# Shaping a minibinder against an actinomycete DUF1707 protein

The surface covered by this 90-residue minibinder was a helical face of a DUF1707 domain-containing protein from Actinomycetes. It held a hydrophobic patch bordered by an asparagine and by acidic side chains. All structures and binding effects described here were predicted by computation, and none was measured.

Target sequence: MDPRDLRVSDAEREHVASLLNKALARGLIDVDGFADRLGAAMGAKTRGELNAVIIDLPGVVVRIDPNGRGG

Starting binder: PSADEALRIAKEILKHEEPSQRELITALRLLIGLADRHMEKNPGKLRRVYQAARVLLRRVERGKRASFKKAKPVLEFFQRVLARIVAAAQ

In silico complex, binder last:
């Protein structure tokens, strides 16, 4: 199974929400960005969907599982 | 209201797909008030989402409809954080 297709746990979603909270505090996103990305994170069902929430944030990068993208 | 009651009411409101302006104001005020009671012992977990919730409360009160749908995921996260804090305090 592709690791990006693995289902995410509530703990992983909360971890991403915590990262978004820190990004807000650092001024990387505003309240609107925070709310939009929280909505996406809470609705994410797979690791790939969850990583997509934060992969484009400046200075906040979660590596995709080593299964082939990098590793 | 008690912490458990505030959490329950906010959770019931959040079951609605599109909570009304009044429902959003109710949930925001309940969770902001609950967070005030727990802030001294939990500033790292609460301060940032609390400030976001206060911004969103002001926008929702002013009838800024784009903020209605933005308020819901913030409320969901806020409710979950507060539920954990309240559970840990028992």
């Amino acid at each position: 199974m592709d690791p990006r297709d693995l289902r995410v746990s509530d703990a992983e979603r909360e971890h991403v929400a915590s990262l978004l909270n820190k990004a807000l505090a650092r001024g990387l996103i505003d309240v609107d960005g925070f709310a939009d990305r929280l909505g996406a994170a809470m609705g994410a069902k797979t690791r790939g969907e969850l990583n997509a929430v934060i992969i484009d944030l400046p200075g906040v990068v979660v590596r995709i599982d080593p299964n082939g993208r990098g590793g | 209201p008690s912490a458990d009651e505030a959490l329950r009411i906010a959770k019931e409101i959040l079951k609605h797909e599109e909570p009304s302006q009044r429902e959003l104001i109710t949930a925001l005020r309940l969770l902001i008030g609950l967070a005030d009671r727990h802030m001294e012992k939990n500033p790292g977990k609460l301060r940032r989402v609390y400030q976001a919730a206060r911004v969103l409360l002001r926008r929702v009160e002013r009838g800024k409809r784009a903020s209605f749908k933005k308020a819901k995921p913030v409320l969901e996260f806020f409710q979950r954080v507060l539920a954990r804090i309240v559970a840990a305090a028992q």

The target's V31, F34, A35 and L38 formed the patch, with N21, E14, D32 and D36 around it. The binder met this face with helices 3 and 4. Each round altered the baseline, meaning the best design up to that point, and was compared with it.

## 1. V49W

V49W, in binder helix 3, had a large positive predicted effect and became the baseline. Valine had only grazed the target's N21 and F34, whereas tryptophan packed against both and reached A17 and L38, probably filling spare room. The binder's V74 and E76 also gained contact with target L38 and M42, respectively.

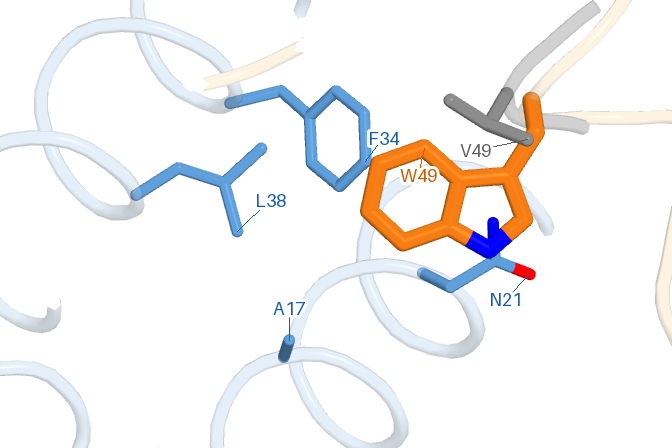
V49W is shown with the old side chain in gray, the new one in orange, and target A17, N21, F34 and L38 in blue. These views use one predicted model apiece and draw its polar contacts as dashes; only those that persist from model to model count as bonds in the text.

## 2. R48G

R48G, in helix 3, was inferior by the score and was dropped. Arginine had rested on target N21 and A25, while glycine only brushed N21, L24 and F34. The binder shifted, gaining contacts with target A35 and D36, but its W49 lost N21 and F34 and its L56 lost V31. The arginine may have steadied the pose that suited tryptophan.

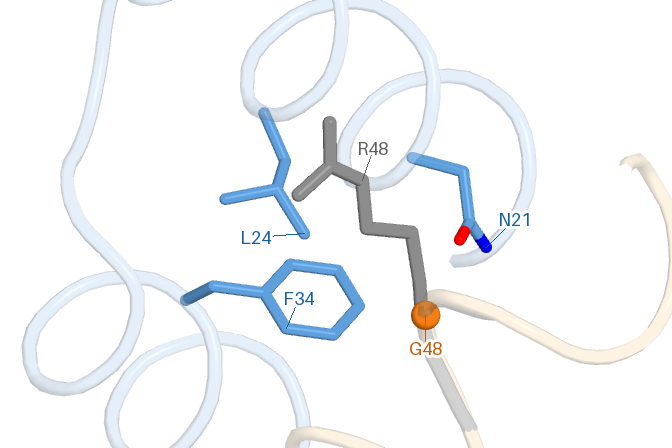
R48G appears near target N21, L24 and F34, with the old binder laid onto the new pose.

## 3. A52I

The A52I variant was expected to be a weaker binder, so alanine stayed. At this helix 3 position, isoleucine kept the contact with target F34 and added L24, while binder R80 gained target M42. However, binder W49 lost target N21, suggesting that the branched side chain disturbed neighboring packing.

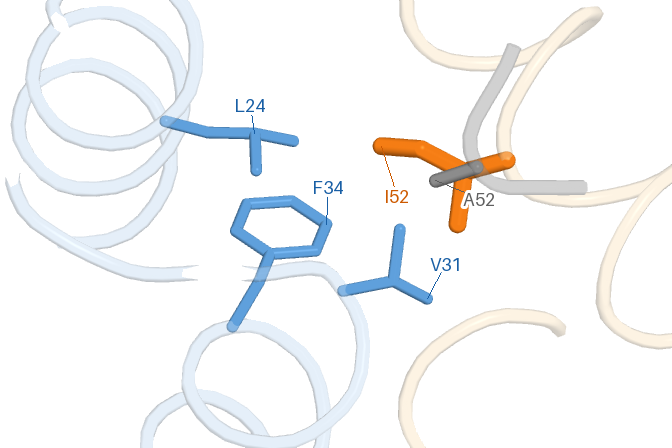
A52I is drawn with target L24, V31 and F34.

## 4. G44S

G44S had a large negative predicted effect and was set aside. This helix 3 glycine had no steady target contact, yet the variant could not be placed confidently. Contacts did not explain the result, although glycine can adopt backbone shapes that strain other residues.

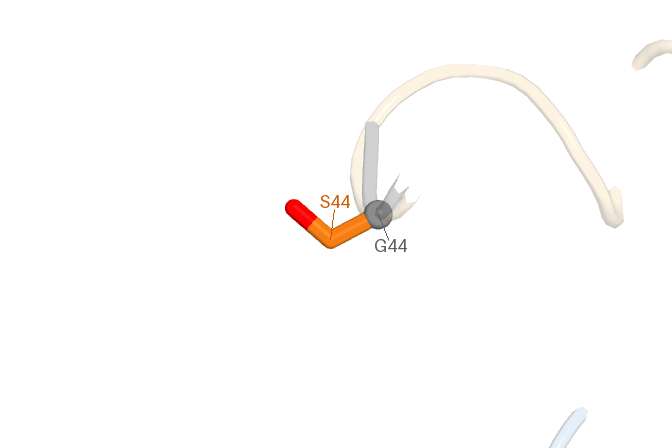
G44S is laid onto the earlier pose, with no target residue close enough to draw.

## 5. W49L/K70L/E76L

W49L/K70L/E76L was far inferior by the score, and the baseline stood. Binder W49 had covered target A17, N21, F34 and L38. In helix 4, K70 had packed against target D32 and A35 and formed a salt bridge with D36, while E76 had touched M42. The leucine variant had no reliable pose, and no single change could be blamed.

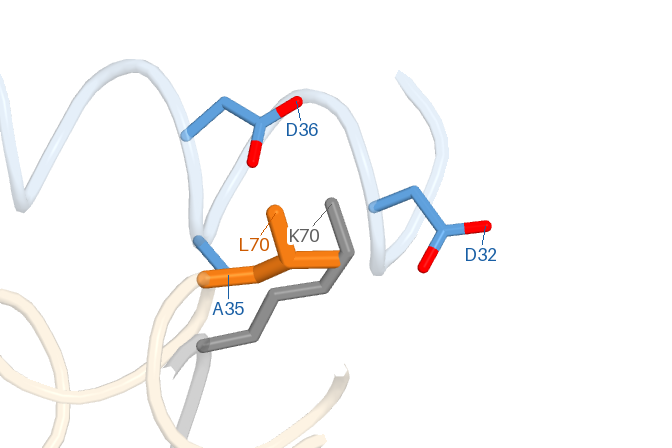
K70L is laid onto the earlier pose beside target D32, A35 and D36.

## 6. K45E

K45E was superior by the score and joined W49 in the baseline. Neither lysine nor glutamate at this helix 3 position touched the target steadily, so contacts offered no explanation. A negative charge may have suited a stretch of the binder rich in arginine and lysine.

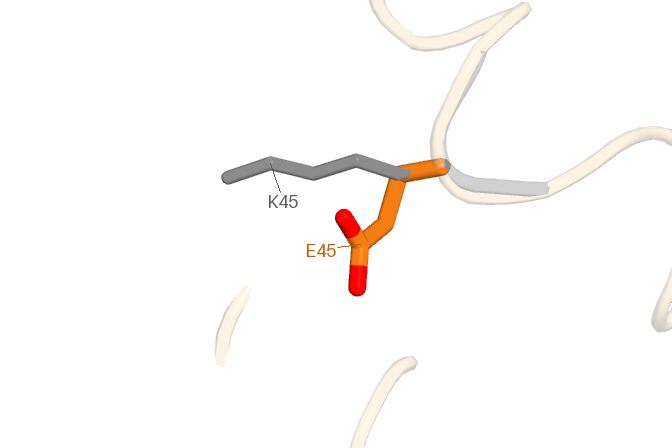
K45E is shown with no target residue near enough to draw.

## 7. F77Q

F77Q, in helix 4, was expected to give a far weaker binder and was not kept. Phenylalanine had lain against target R13, A17, L38 and M42, but with glutamine the binder's placement became uncertain. A polar amide was probably a poor substitute for a ring on this largely nonpolar surface.

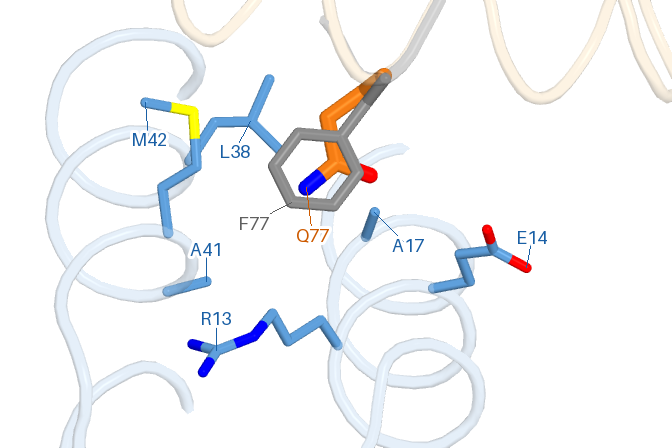
F77Q is laid onto the earlier pose among target R13, E14, A17, L38, A41 and M42.

## 8. K70N

The predicted effect of K70N was strongly negative, so lysine remained in helix 4. It had paired with target D36 and packed along D32 and A35, whereas the variant yielded no trustworthy pose. Asparagine, short and neutral, presumably lacked both the reach and the charge for this acidic edge.

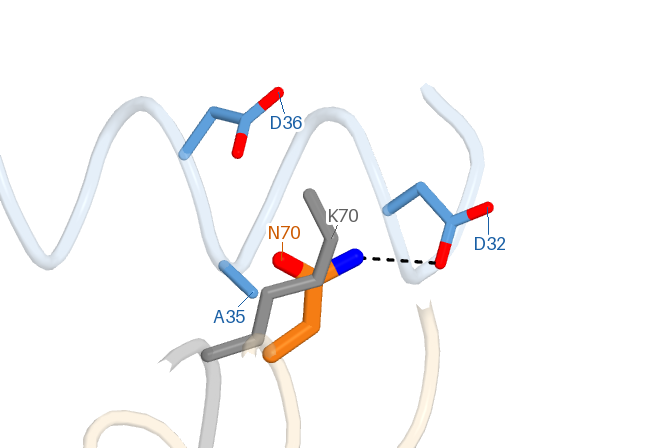
K70N appears with target D32, A35 and D36.

## 9. P73T

P73T, in helix 4, was inferior by the score and was discarded. Proline had contacted target L38, G39 and M42, of which threonine kept only L38. Binder W49 also lost target N21, and binder V74 lost L38. The compact proline ring seemed to fit better against the shallow surface around the target's glycine.

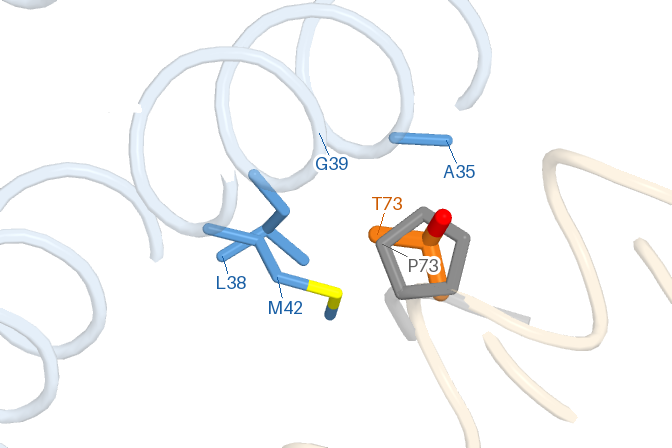
P73T is drawn with target A35, L38, G39 and M42.

## 10. E45I

E45I had a large negative predicted effect, and glutamate stayed. This helix 3 residue had lacked a steady partner on the target, so contacts could not explain why the variant had no dependable pose. With both lysine and glutamate faring better, the position appeared to prefer a polar side chain.

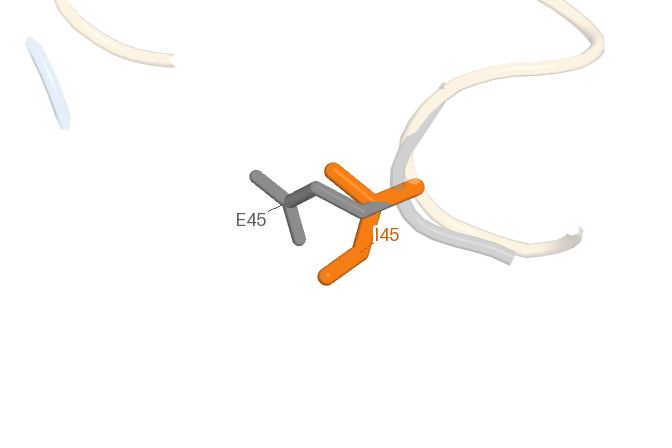
E45I is laid onto the earlier pose, with no target residue within drawing distance.

## 11. G44S/R59Y/P73Q

G44S/R59Y/P73Q was far inferior by the score and was rejected. It replaced the helix 3 arginine that had paired with target D32 and the helix 4 proline that had met L38, G39 and M42. No convincing pose emerged. Because G44S alone had already been very unfavorable, this round said little about the other changes.

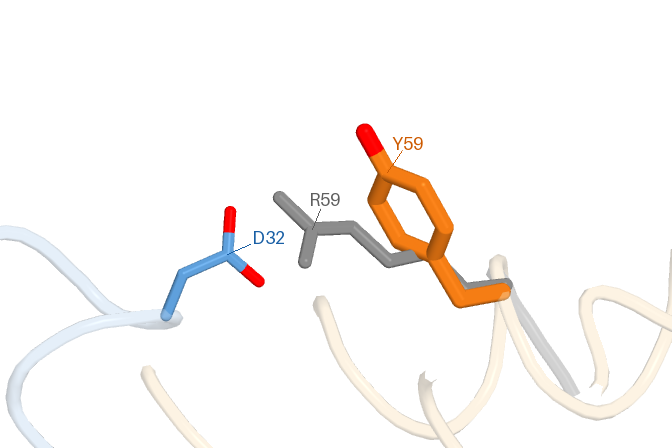
R59Y is laid onto the earlier pose next to target D32.

## 12. L56K

With L56K, the design was expected to be a much weaker binder, so leucine was retained. It had packed from helix 3 against target V31, and the lysine variant could not be positioned reliably. The likely cost was putting a charge against a hydrophobic side chain.

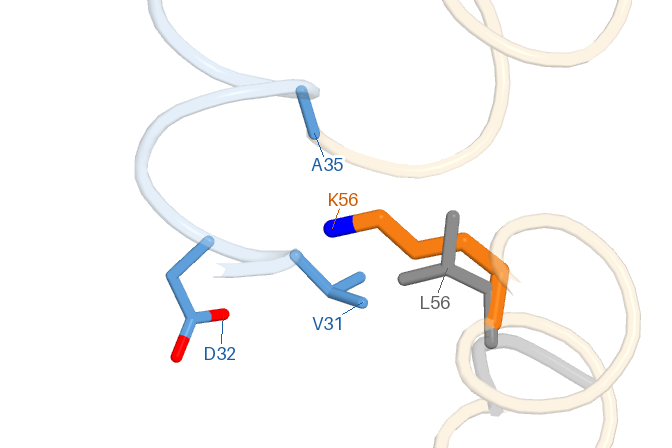
L56K is laid onto the earlier pose near target V31, D32 and A35.

## 13. R29K/R48G/W49V

R29K/R48G/W49V was superior by the score and became the baseline. Position 29, in helix 2, had no steady target contact before or after. G48 only skimmed target N21, L24 and A25. V49 gave up tryptophan's broad coverage but packed on target F34 and made a backbone hydrogen bond to N21.

Binder E45 also gained a backbone hydrogen bond to N21, while R47 and V74 gained packing on target A25 and F34, respectively. Binder K70, V74 and E76 lost their respective packing on target D32, L38 and M42.

Earlier, G48 and V49 had each ranked below the larger alternative. Together, the small residues may have let helix 3 settle closer to N21, although no variant isolated the source of the gain.

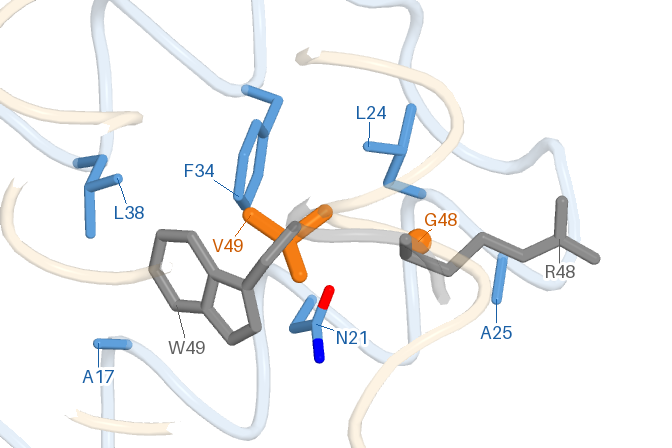
W49V and R48G are shown with target A17, N21, L24, A25, F34 and L38.

## 14. V49M

V49M had a strongly negative predicted effect and was not carried forward. Methionine kept the backbone hydrogen bond to target N21 and packed against that residue, but lost F34. Binder F77 lost both N21 and F34. Tryptophan had helped here in another setting, so fit with the neighbors and with F34 probably mattered more than size alone.

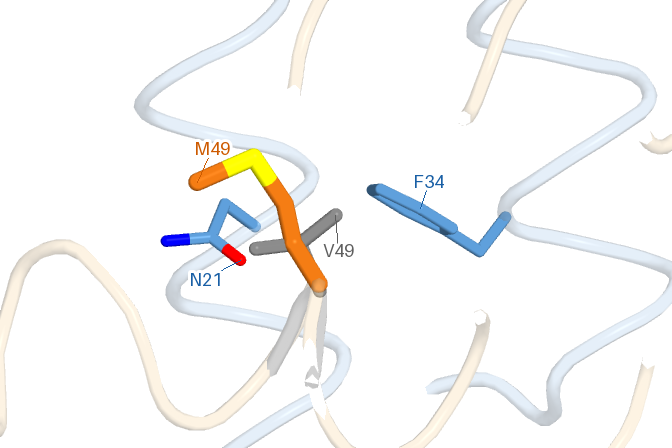
V49M appears beside target N21 and F34.

## 15. R59K

R59K was about level by the score, and the baseline kept arginine. Lysine preserved the salt bridge from helix 3 to target D32, suggesting that either positive side chain could serve. Elsewhere, binder K70 traded its salt bridge with D32 for packing, and binder R47 lost target A25.

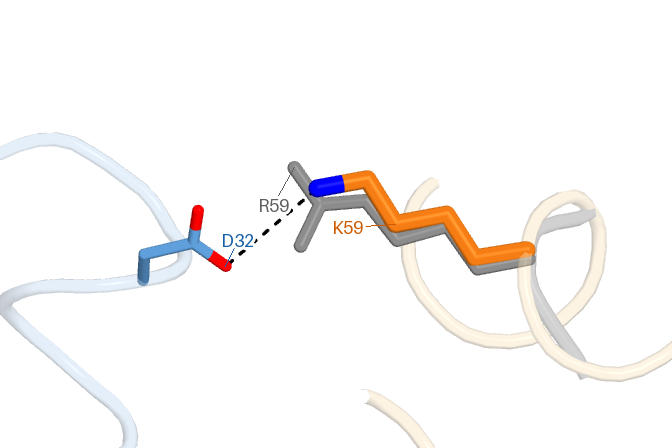
R59K is drawn with target D32.

## 16. V74K

V74K, in helix 4, was expected to make a far weaker binder and was dropped. Valine had sat against target F34 and A35, while lysine left the pose uncertain. A long, charged side chain was probably hard to bury in the middle of the hydrophobic patch.

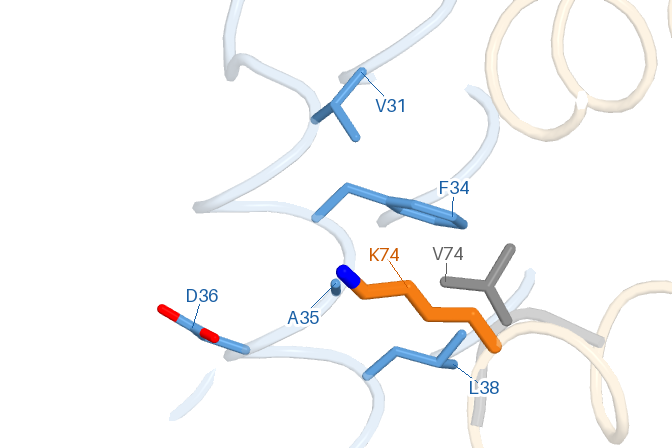
V74K is laid onto the earlier pose among target V31, F34, A35, D36 and L38.

## 17. A52D

A52D was far inferior by the score, leaving alanine in helix 3. Aspartate retained the contacts with target V31 and F34 and added L24, and binder K70 gained packing on target D32. The added contact probably could not repay the cost of stripping water from a carboxylate among nonpolar residues.

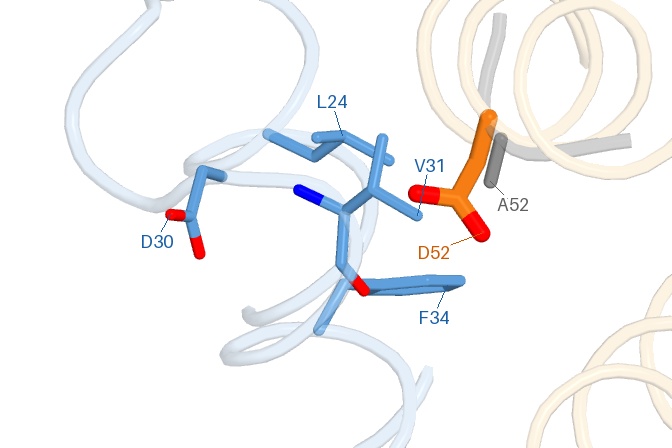
A52D is shown with target L24, D30, V31 and F34.

## 18. Q51D

The predicted effect of Q51D was roughly neutral, and the baseline was unchanged. Glutamine in helix 3 had only grazed target L24 and A25, and aspartate made no steady contact. Binder K70 exchanged its salt bridge with target D32 for packing. Unlike position 52, this peripheral site could presumably leave a charge in water.

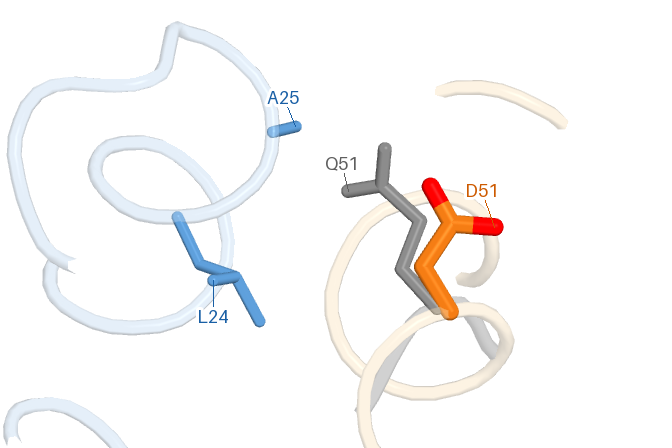
Q51D appears near target L24 and A25.

## 19. K70R

The K70R variant was expected to bind about as well as the baseline, which stayed in place. Arginine kept the salt bridges from helix 4 to target D32 and D36 and the packing on A35, adding packing on D32. Set beside K70N, this suggested that length and positive charge were what counted.

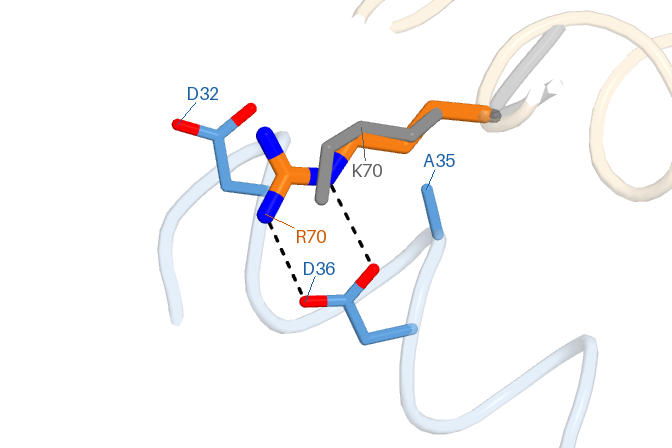
K70R is drawn with target D32, A35 and D36.

## The final design and what the target wants

The best design came from round 13 and was far superior to the start by the score, with a confidently predicted interface. Its net changes were R29K/K45E/R48G, since position 49 had returned to valine.

Final binder: PSADEALRIAKEILKHEEPSQRELITALKLLIGLADRHMEKNPGELRGVYQAARVLLRRVERGKRASFKKAKPVLEFFQRVLARIVAAAQ

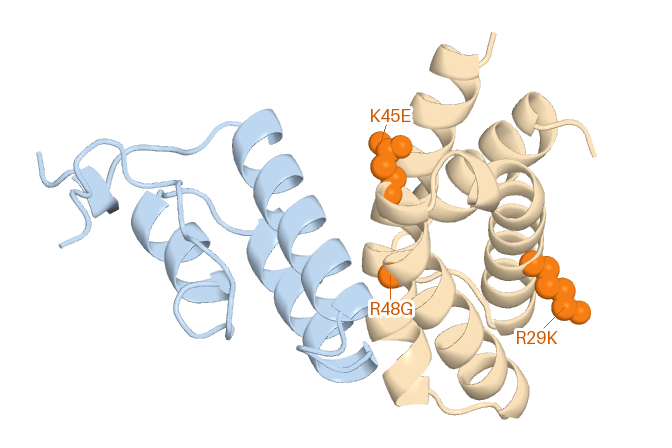
The whole final complex shows the target in pale blue, the binder in pale orange, and the side chains that differ from the start as orange spheres.

The predictions favored a nonpolar center. In binder helix 3, V49, a small A52, V55 and L56 covered target V31 and F34. In helix 4, P73 met target G39, V74 met F34 and A35, and the aromatic F77 spanned E14, A17, N21, F34 and L38.

Around that center, they favored long, positive side chains: arginine or lysine at binder positions 59 and 70, facing target D32 and D36. Binder R80 and R84 paired with target E14, though neither was varied. Near target N21, the preferred binder arrangement combined G44, E45, G48 and V49, with backbone hydrogen bonds at positions 45 and 49. Tryptophan at 49 was favored over valine when R48 was present, so these neighbors were best judged together.

The predictions disfavored charge at binder positions 52, 56 and 74, extra bulk at 52, a polar replacement for P73 or F77, and a short neutral residue at 70. They also weighed against serine at 44, isoleucine at 45 and, alongside G48, methionine at 49.